User: A tryptophan sits in a loop of my target, an OmpR/PhoB-type domain-containing protein from Reticulibacter mediterranei, and a nanobody is modelled against it.

Target: MFLENATLQETLQRTSWKSYEVFLLEAAHTLFIYDPAHETLFHINTTPNEFLILTRLLHAPPREVIPFQELFPFASEQAGGSPAPLQRHISRLKKKLPSHWIISCETWFGYYLWERAS

Starting nanobody: QVQLQESGGGLVQAGGSLRLSCAASGTTSSDYVDGWYRQAPGKQREWVAGITYDGRTKYADFVKGRFTISRDNAKNTVFLQMNSLKPEDTAVYYCNRYRRGSFGDSGPWGKGTQVTVSS

Here is the predicted structure of the unmutated complex.
């Protein structure tokens, strides 16, 4: 619970991904991911770029490939592979996720989020 | 260990066509992707086209439908059919093979094959 008032316009957005409940605080670039099966809450602090990437992946079904341009607005169609800045953002973001959440590259096409079976 | 050798380059007039080959030798036991790259003098190497093991293809924007990447799995060979060639396509062309899921942006690089398009 945090204090809200008229001068703070942070909203809590809610979505789901697989069986997880996901809560997004856009202004703070923060996510809470609730696993109801294990009653576990993950708290993820992101940079603005990481927030954009993760939220875009979360609004797609598992394993759906998201083009680089939708994850990184400066991606060039001529680059082919993942732009180096995007690679770095993905690498840092991966370390913040639940350990069984995987971001994978589909070479030249994009990235996708999926869950490794425990 | 996979070894790759490019061939099929040459001198051609603008508007002409060339077909490049990338012959792979050695054993490959996992999913892989193949790509074509080019480097003109004084410029950075740039991606041209890619093909996945299951046959999906993607092209750099500058290709604009002029090139076609293909693979003959029986011959373990990847091709780049280049049509409507322009002087700005002049470059050394390289192929490379990566494990599926890699970034597709690294070497090692072979000797490549020179394509020269005269006006």
């Amino acid at each position: 619970m945090f204090l809200e008032n008229a001068t703070l316009q942070e909203t809590l957005q809610r979505t789901s991904w697989k069986s997880y409940e996901v809560f997004l605080l856009e202004a703070a670039h923060t996510l809470f991911i609730y696993d109801p099966a294990h009653e576990t809450l993950f708290h993820i602090n992101t940079t603005p770029n990481e927030f954009l990437i993760l939220t875009r992946l979360l609004h797609a079904p598992p394993r759906e490939v998201i083009p680089f341009q939708e994850l990184f607005p400066f991606a060039s169609e001529q680059a082919g592979g993942s732009p180096a800045p995007l690679q770095r953002h993905i690498s840092r973001l991966k370390k913040k996720l639940p350990s069984h959440w995987i971001i994978s590259c589909e070479t030249w096409f994009g990235y996708y989020l999926w869950e490794r079976a425990s | 260990q996979v070894q790759l050798q490019e061939s099929g380059g040459g001198l051609v007039q603008a508007g002409g066509s060339l077909r490049l080959s990338c012959a792979a030798s050695g054993t490959t036991s996992s999913d892989y992707v193949d790509g074509w790259y080019r480097q003109a003098p004084g410029k950075q190497r740039e991606w041209v086209a890619g093909i996945t093991y299951d046959g999906r293809t993607k092209y750099a924007d500058f290709v604009k439908g002029r090139f076609t990447i293909s693979r003959d799995n029986a011959k373990n060979t990847v091709f780049l059919q280049m049509n409507s060639l322009k002087p700005e396509d002049t470059a050394v062309y390289y192929c490379n093979r990566y494990r599926r899921g890699s970034f597709g942006d690294s070497g090692p690089w072979g000797k490549g094959t020179q394509v020269t398009v005269s006006s």

Numbering is sequential along each chain, with no antibody scheme. What surrounds that tryptophan?

Reply: All structures and outcomes here are computed, with no experiment behind them. The tryptophan is target W108, flanked by E106, T107 and F109. Binder V33, W47, K58 and Y98 lie against it, while CDR3 reaches target Q87, C105 and Y111.

User: If we swap in F103L, does the binder hold on any differently?

Reply: Not really; predicted binding is about the same. In CDR3, leucine keeps the phenylalanine's contacts with target Q87 and C105 but loses Y111, so the ring seems dispensable. The parent sequence stays.

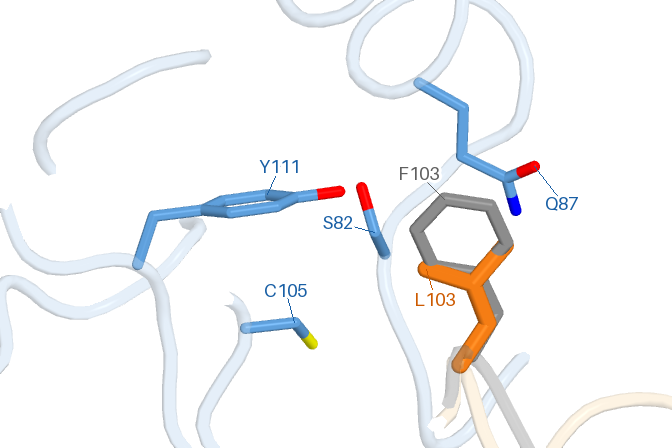
F103L near target Q87, C105 and Y111, with the old side chain gray, the new one orange and target residues blue. In every panel, a dashed line is a polar contact in that particular model; the description keeps to bonds found in a majority of the models.

User: Before I order K58M, does it hurt binding?

Reply: Yes, predicted binding suffers badly. In CDR2, K58 lies against target W108 and F109 and hydrogen-bonds to the W108 backbone. The mutant has no reliable placement, plausibly because methionine cannot donate that bond.

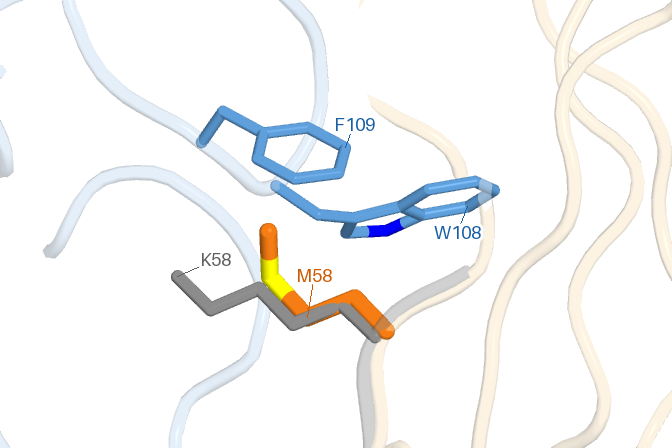
K58M overlaid on the parent's pose, with target W108 and F109.

User: Do R56Q and F103D together compromise recognition?

Reply: Yes, severely, in the prediction. No dependable complex emerges. Glutamine cannot keep the salt bridge from CDR2's R56 to target E106, and aspartate puts a charge where F103 meets Q87, C105 and Y111. Either could be responsible.

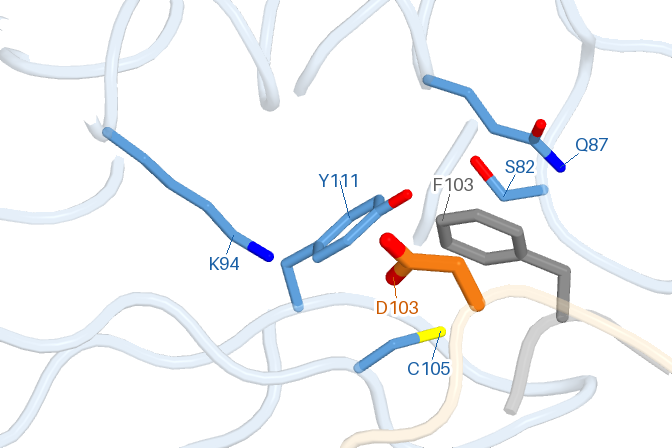
F103D near target Q87, C105 and Y111.

User: Does the hold change with V33T, R100V, G101S and F103I?

Reply: Not really, as modelled, though the pose is different. T33 in CDR1 leaves target T107 and W108 to hydrogen-bond with Q69. V100 settles against F68 and W108 and bonds through its backbone to Q87, which S101 and I103 only graze. The new arrangement brings no gain, so the parent sequence stays.

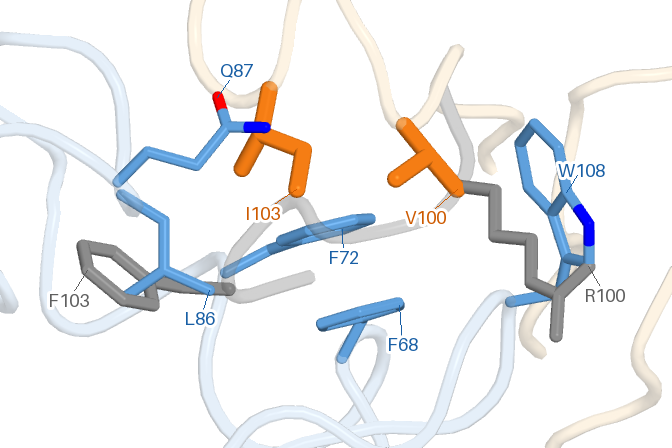
F103I and R100V near target F68, Q87 and W108, with the old binder overlaid on the new pose.

User: Would K58Y hurt binding?

Reply: Yes, predicted binding drops sharply, with no trustworthy pose. Like methionine, tyrosine lacks a flexible, positively charged tip, which may be what suits the target's W108 backbone.

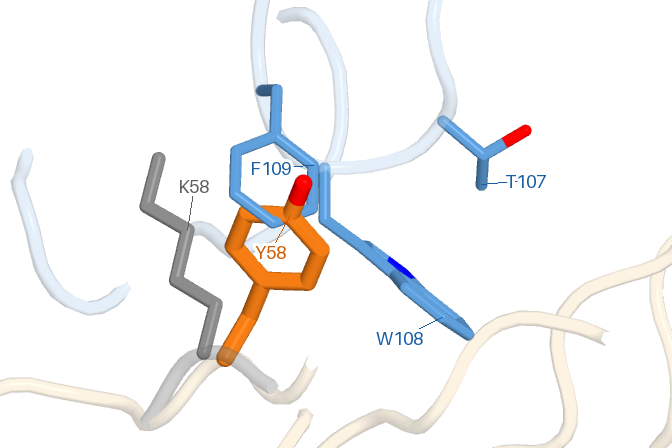
K58Y overlaid on the parent's pose, with target T107, W108 and F109.

User: Does I51F compromise recognition?

Reply: Yes, predicted recognition largely collapses, leaving no convincing complex. I51 only brushes target W108, so contacts don't explain it. The larger ring might distort CDR2.

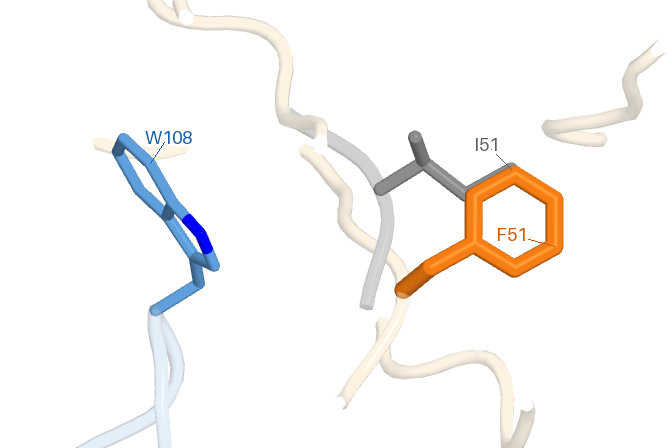
I51F near target W108.

User: If we swap in R56W, is the hold any different?

Reply: Yes, the mutant is predicted to lose much of its hold and has no settled pose. Tryptophan could in principle cover target F109 as arginine does, but it is bulkier and cannot pair with the charge of E106.

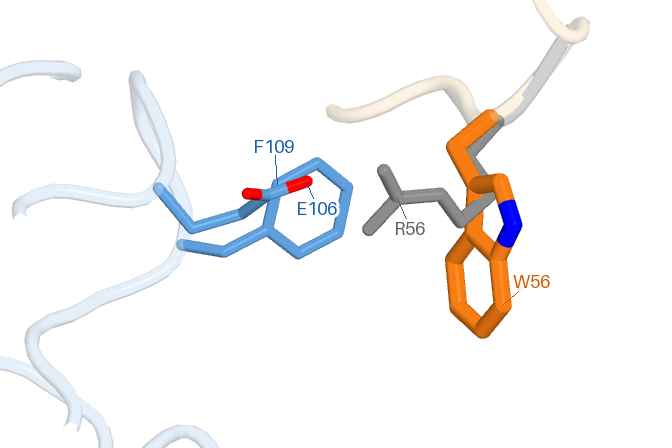
R56W overlaid on the parent's pose, with target E106 and F109.

User: Before G101A goes on the order sheet, does it hurt?

Reply: Yes, predicted binding suffers. G101 in CDR3 makes a backbone hydrogen bond to target T107, whereas alanine just skims C105 and T107. The pose shifts, and binder D105 loses its bond to Q87. Glycine's flexibility may help the loop fit this pose.

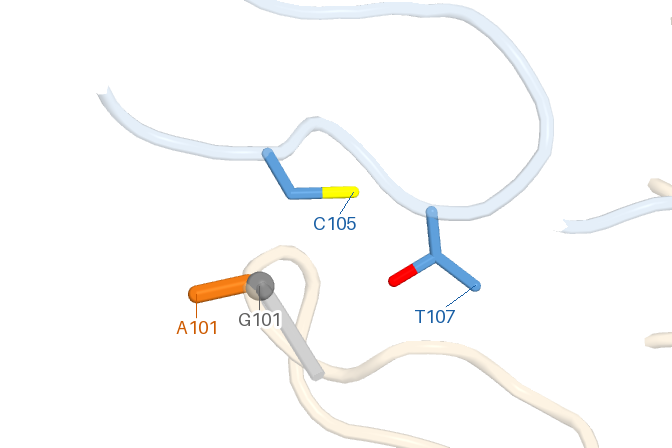
G101A near target C105 and T107.

User: Do T52N and Y98P compromise recognition?

Reply: No, predicted recognition improves, and this becomes the parent sequence. In CDR2, N52 keeps threonine's contact with target F109 and adds hydrogen bonds to E106 and the T107 backbone. P98 rests on W108 as the tyrosine does. Binder F103 gains S82, while D105 loses its bond to Q87. The amide's new bonds are an appealing explanation, but neither swap is tested alone.

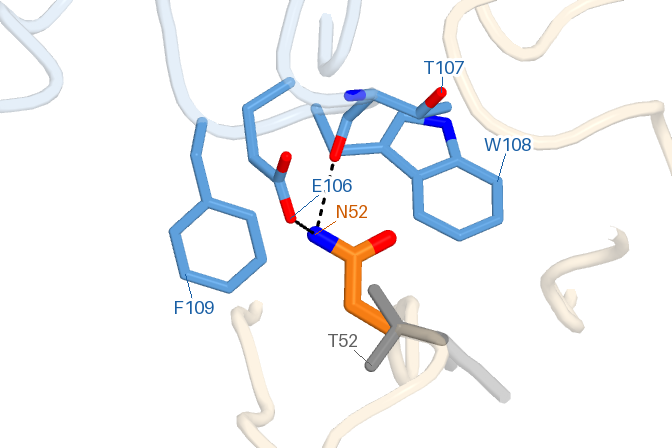
T52N near target E106, T107 and F109.

User: Does swapping in F103D and S106G change the hold?

Reply: No, it is predicted to be much as before, so the parent sequence stays. D103 keeps target S82, Q87 and C105, adding a hydrogen bond to Y111 and a backbone bond with S82. Binder position 106 makes no lasting contact either way. Aspartate is tolerated here, which casts suspicion on R56Q in the earlier pair, though the background differs.

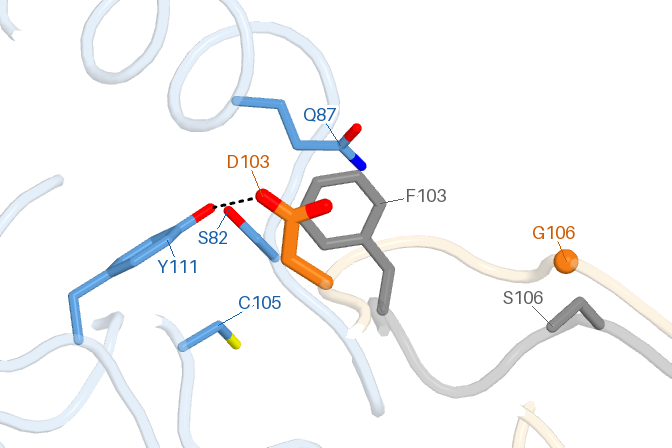
F103D and S106G, with target S82, Q87, C105 and Y111.

User: Would V33T alone hurt binding?

Reply: Yes, binding is predicted to weaken. Valine sits against target T107 and W108, which threonine hardly reaches, although binder Y37 and K58 gain contact with W108. The shapes are similar, so this spot probably prefers a methyl to a hydroxyl.

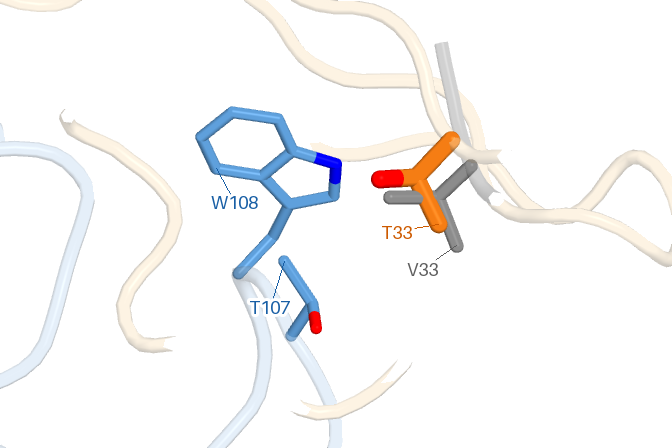
V33T near target T107 and W108.

User: Do D54R, K58R, R99L and F103D compromise recognition?

Reply: No, predicted recognition improves, and all four enter the parent sequence. D54R removes a negative charge near target E106 without making a steady contact. R58 gives up lysine's salt bridge to E77 but hydrogen-bonds to the backbones of both G80 and W108, as its branched tip allows. D103 bonds to Y111, and position 99 still only grazes T107. Binder N52 and G101 lose bonds to T107, while V33, Y37 and P98 gain contacts along T107 to F109. No single swap can take the credit.

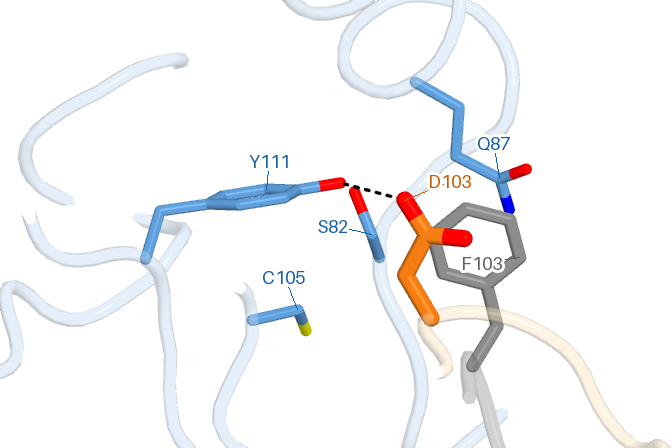
F103D near target S82, Q87, C105 and Y111.

User: With G50V and I51L, does it hold on differently?

Reply: Yes, the predicted hold is far weaker, with no credible pose. Both original CDR2 residues lightly touch target F109, and G50 also W108. Valine may crowd those rings, or leucine may disturb the loop.

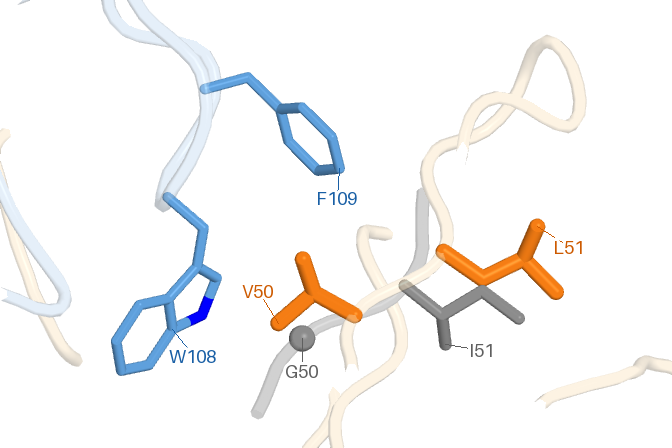
G50V and I51L near target W108 and F109.

User: Before I order S29F, does it hurt?

Reply: No, it is predicted to help, and it joins the parent sequence. Neither residue at this CDR1 position has a steady target contact, and binder R58 even loses some contact with W108. The contacts don't explain the gain.

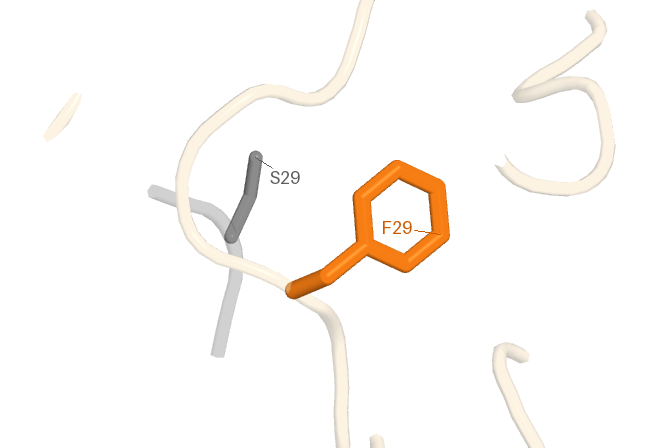
S29F with the old binder overlaid on the new pose and no target residue close enough to draw.

User: Do V33G, N52F, L99R and D103M compromise recognition?

Reply: Yes, heavily, as modelled. Glycine gives up most of valine's contact with target E106, W108 and F109. F52 cannot keep the hydrogen bond to E106, M103 loses those to S82 and Y111, and R99 stays marginal. The pose shifts, and binder R58 releases the A79 and G80 backbones. New links, including R56 to E106, apparently don't compensate.

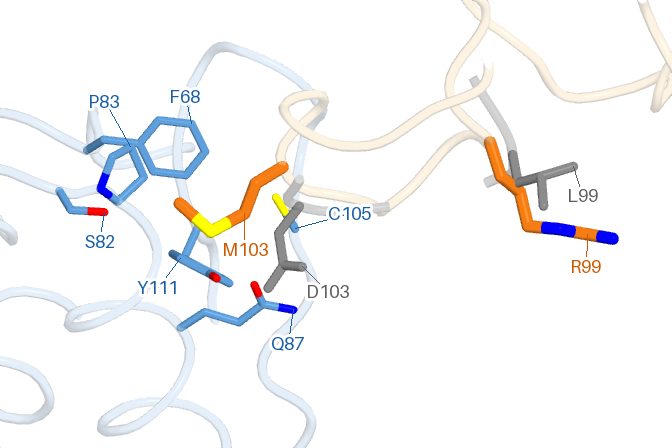
D103M and L99R, with target F68, S82, Q87 and Y111.

User: If we swap in D31T and L99V, does the hold change?

Reply: Yes, it is predicted to loosen. T31 in CDR1 loses a faint contact with target Y112, and V99 grazes T107 as leucine does. Binder D105 also loses its bond to the G81 backbone, so the effect may be indirect.

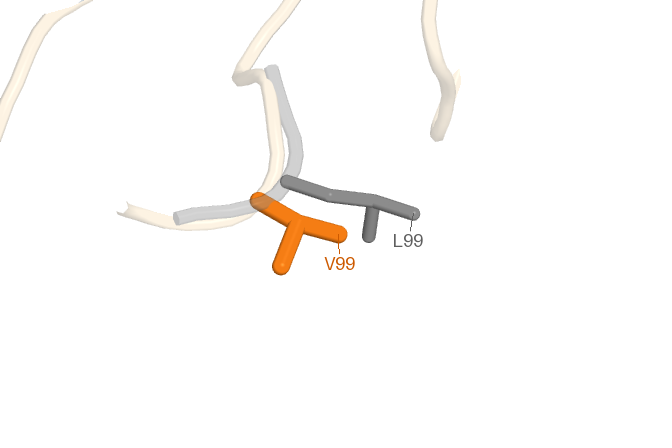
L99V, with no target residue close enough to draw.

User: Would V33G with Y53W hurt binding?

Reply: Yes, predicted binding suffers greatly. G33 loses valine's contacts with target E106, W108 and F109, and W53 in CDR2 loses tyrosine's slight touch on E106. Removing valine likely leaves a gap, consistent with V33T, though Y53W may contribute.

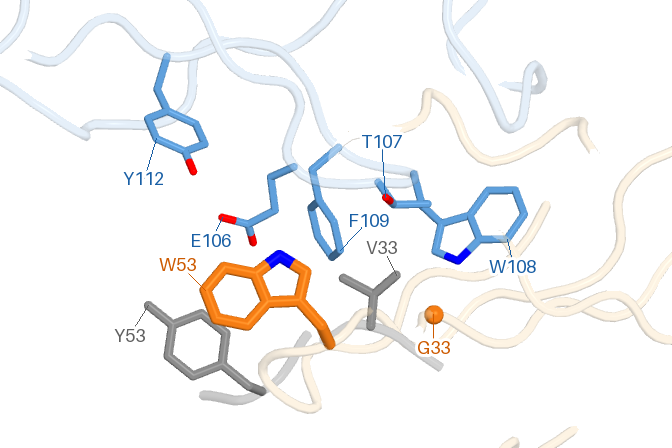
V33G and Y53W near target E106, W108 and F109.

User: Do G50D, Y53F, T57V and G101L compromise recognition?

Reply: Yes, predicted recognition is far poorer, and no pose is reliable. All four original residues touch the target only lightly, between C105 and F109. Filling two glycine positions may crowd the interface, but the swaps can't be separated.

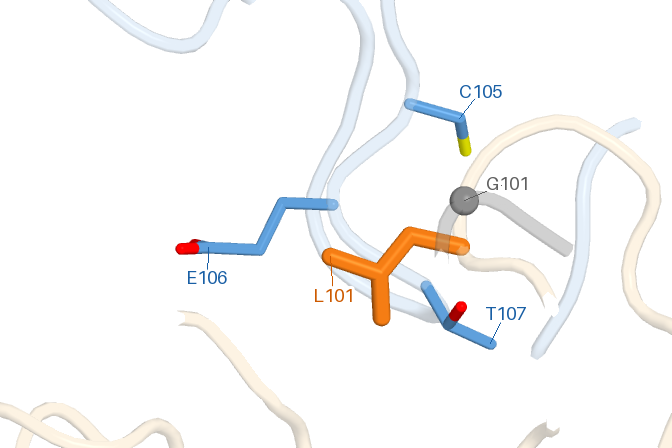
G101L overlaid on the parent's pose, with target C105, E106 and T107.

User: With N52Y and S102I, is the hold any different?

Reply: Yes, it is predicted to be much weaker. Y52 still contacts target E106 and F109 but loses the hydrogen bond to E106, and I102 loses serine's backbone bond to T107. Binder D103 drops its bonds to S82 and Y111, despite a new salt bridge from R100 to E106. The bulkier residues may displace the loops.

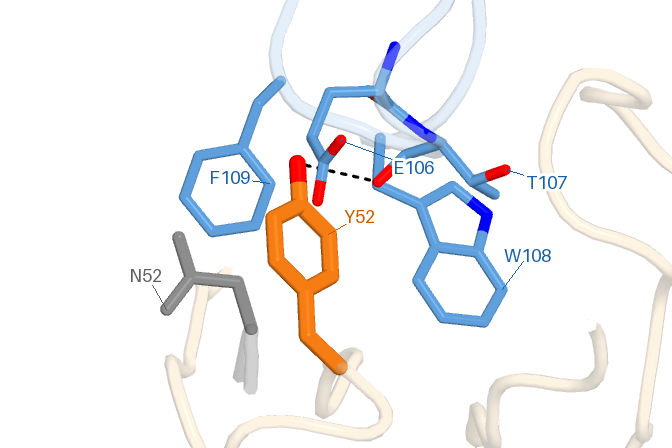
N52Y near target E106, T107 and F109.

User: Which design comes out best overall?

Reply: The one carrying S29F, T52N, D54R, K58R, Y98P, R99L and F103D. It is predicted to bind far better than the start, with a confidently modelled interface.

Final nanobody: QVQLQESGGGLVQAGGSLRLSCAASGTTFSDYVDGWYRQAPGKQREWVAGINYRGRTRYADFVKGRFTISRDNAKNTVFLQMNSLKPEDTAVYYCNRPLRGSDGDSGPWGKGTQVTVSS

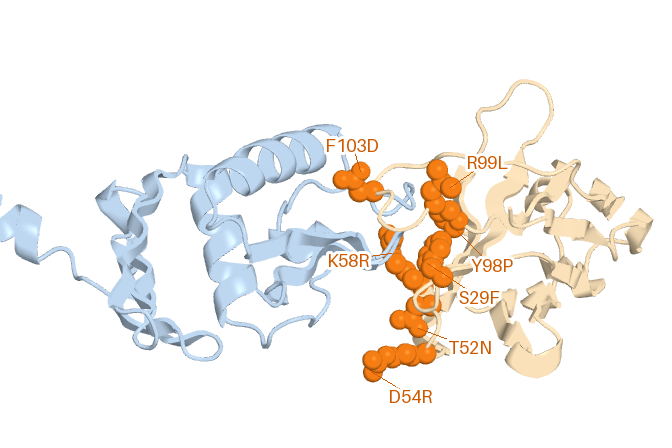
The final complex, with the target pale blue, the binder pale orange and changed side chains as orange spheres.

User: What does this target want from a binder?

Reply: The predictions favor enclosing target W108 and F109, with valine at binder position 33, aromatic framework residues Y37 and W47, and P98 alongside. Position 58 suits a long, positive hydrogen-bond donor, with arginine reaching the target backbone at A79, G80 and W108. They favor keeping R56 against F109 and a compact polar residue at 52, such as asparagine, facing E106.

In CDR3, S102 bonds to target T107 and D105 to G81. Position 103 is more permissive, with aspartate adding a bond to Y111. F29 helps for reasons that remain unclear.

The predictions argue against shrinking V33 or making it polar, removing the charge at 56 or 58, and replacing I51. Enlarging G50 or G101 and putting rings at 52 also look risky, though much of that evidence comes from combined swaps.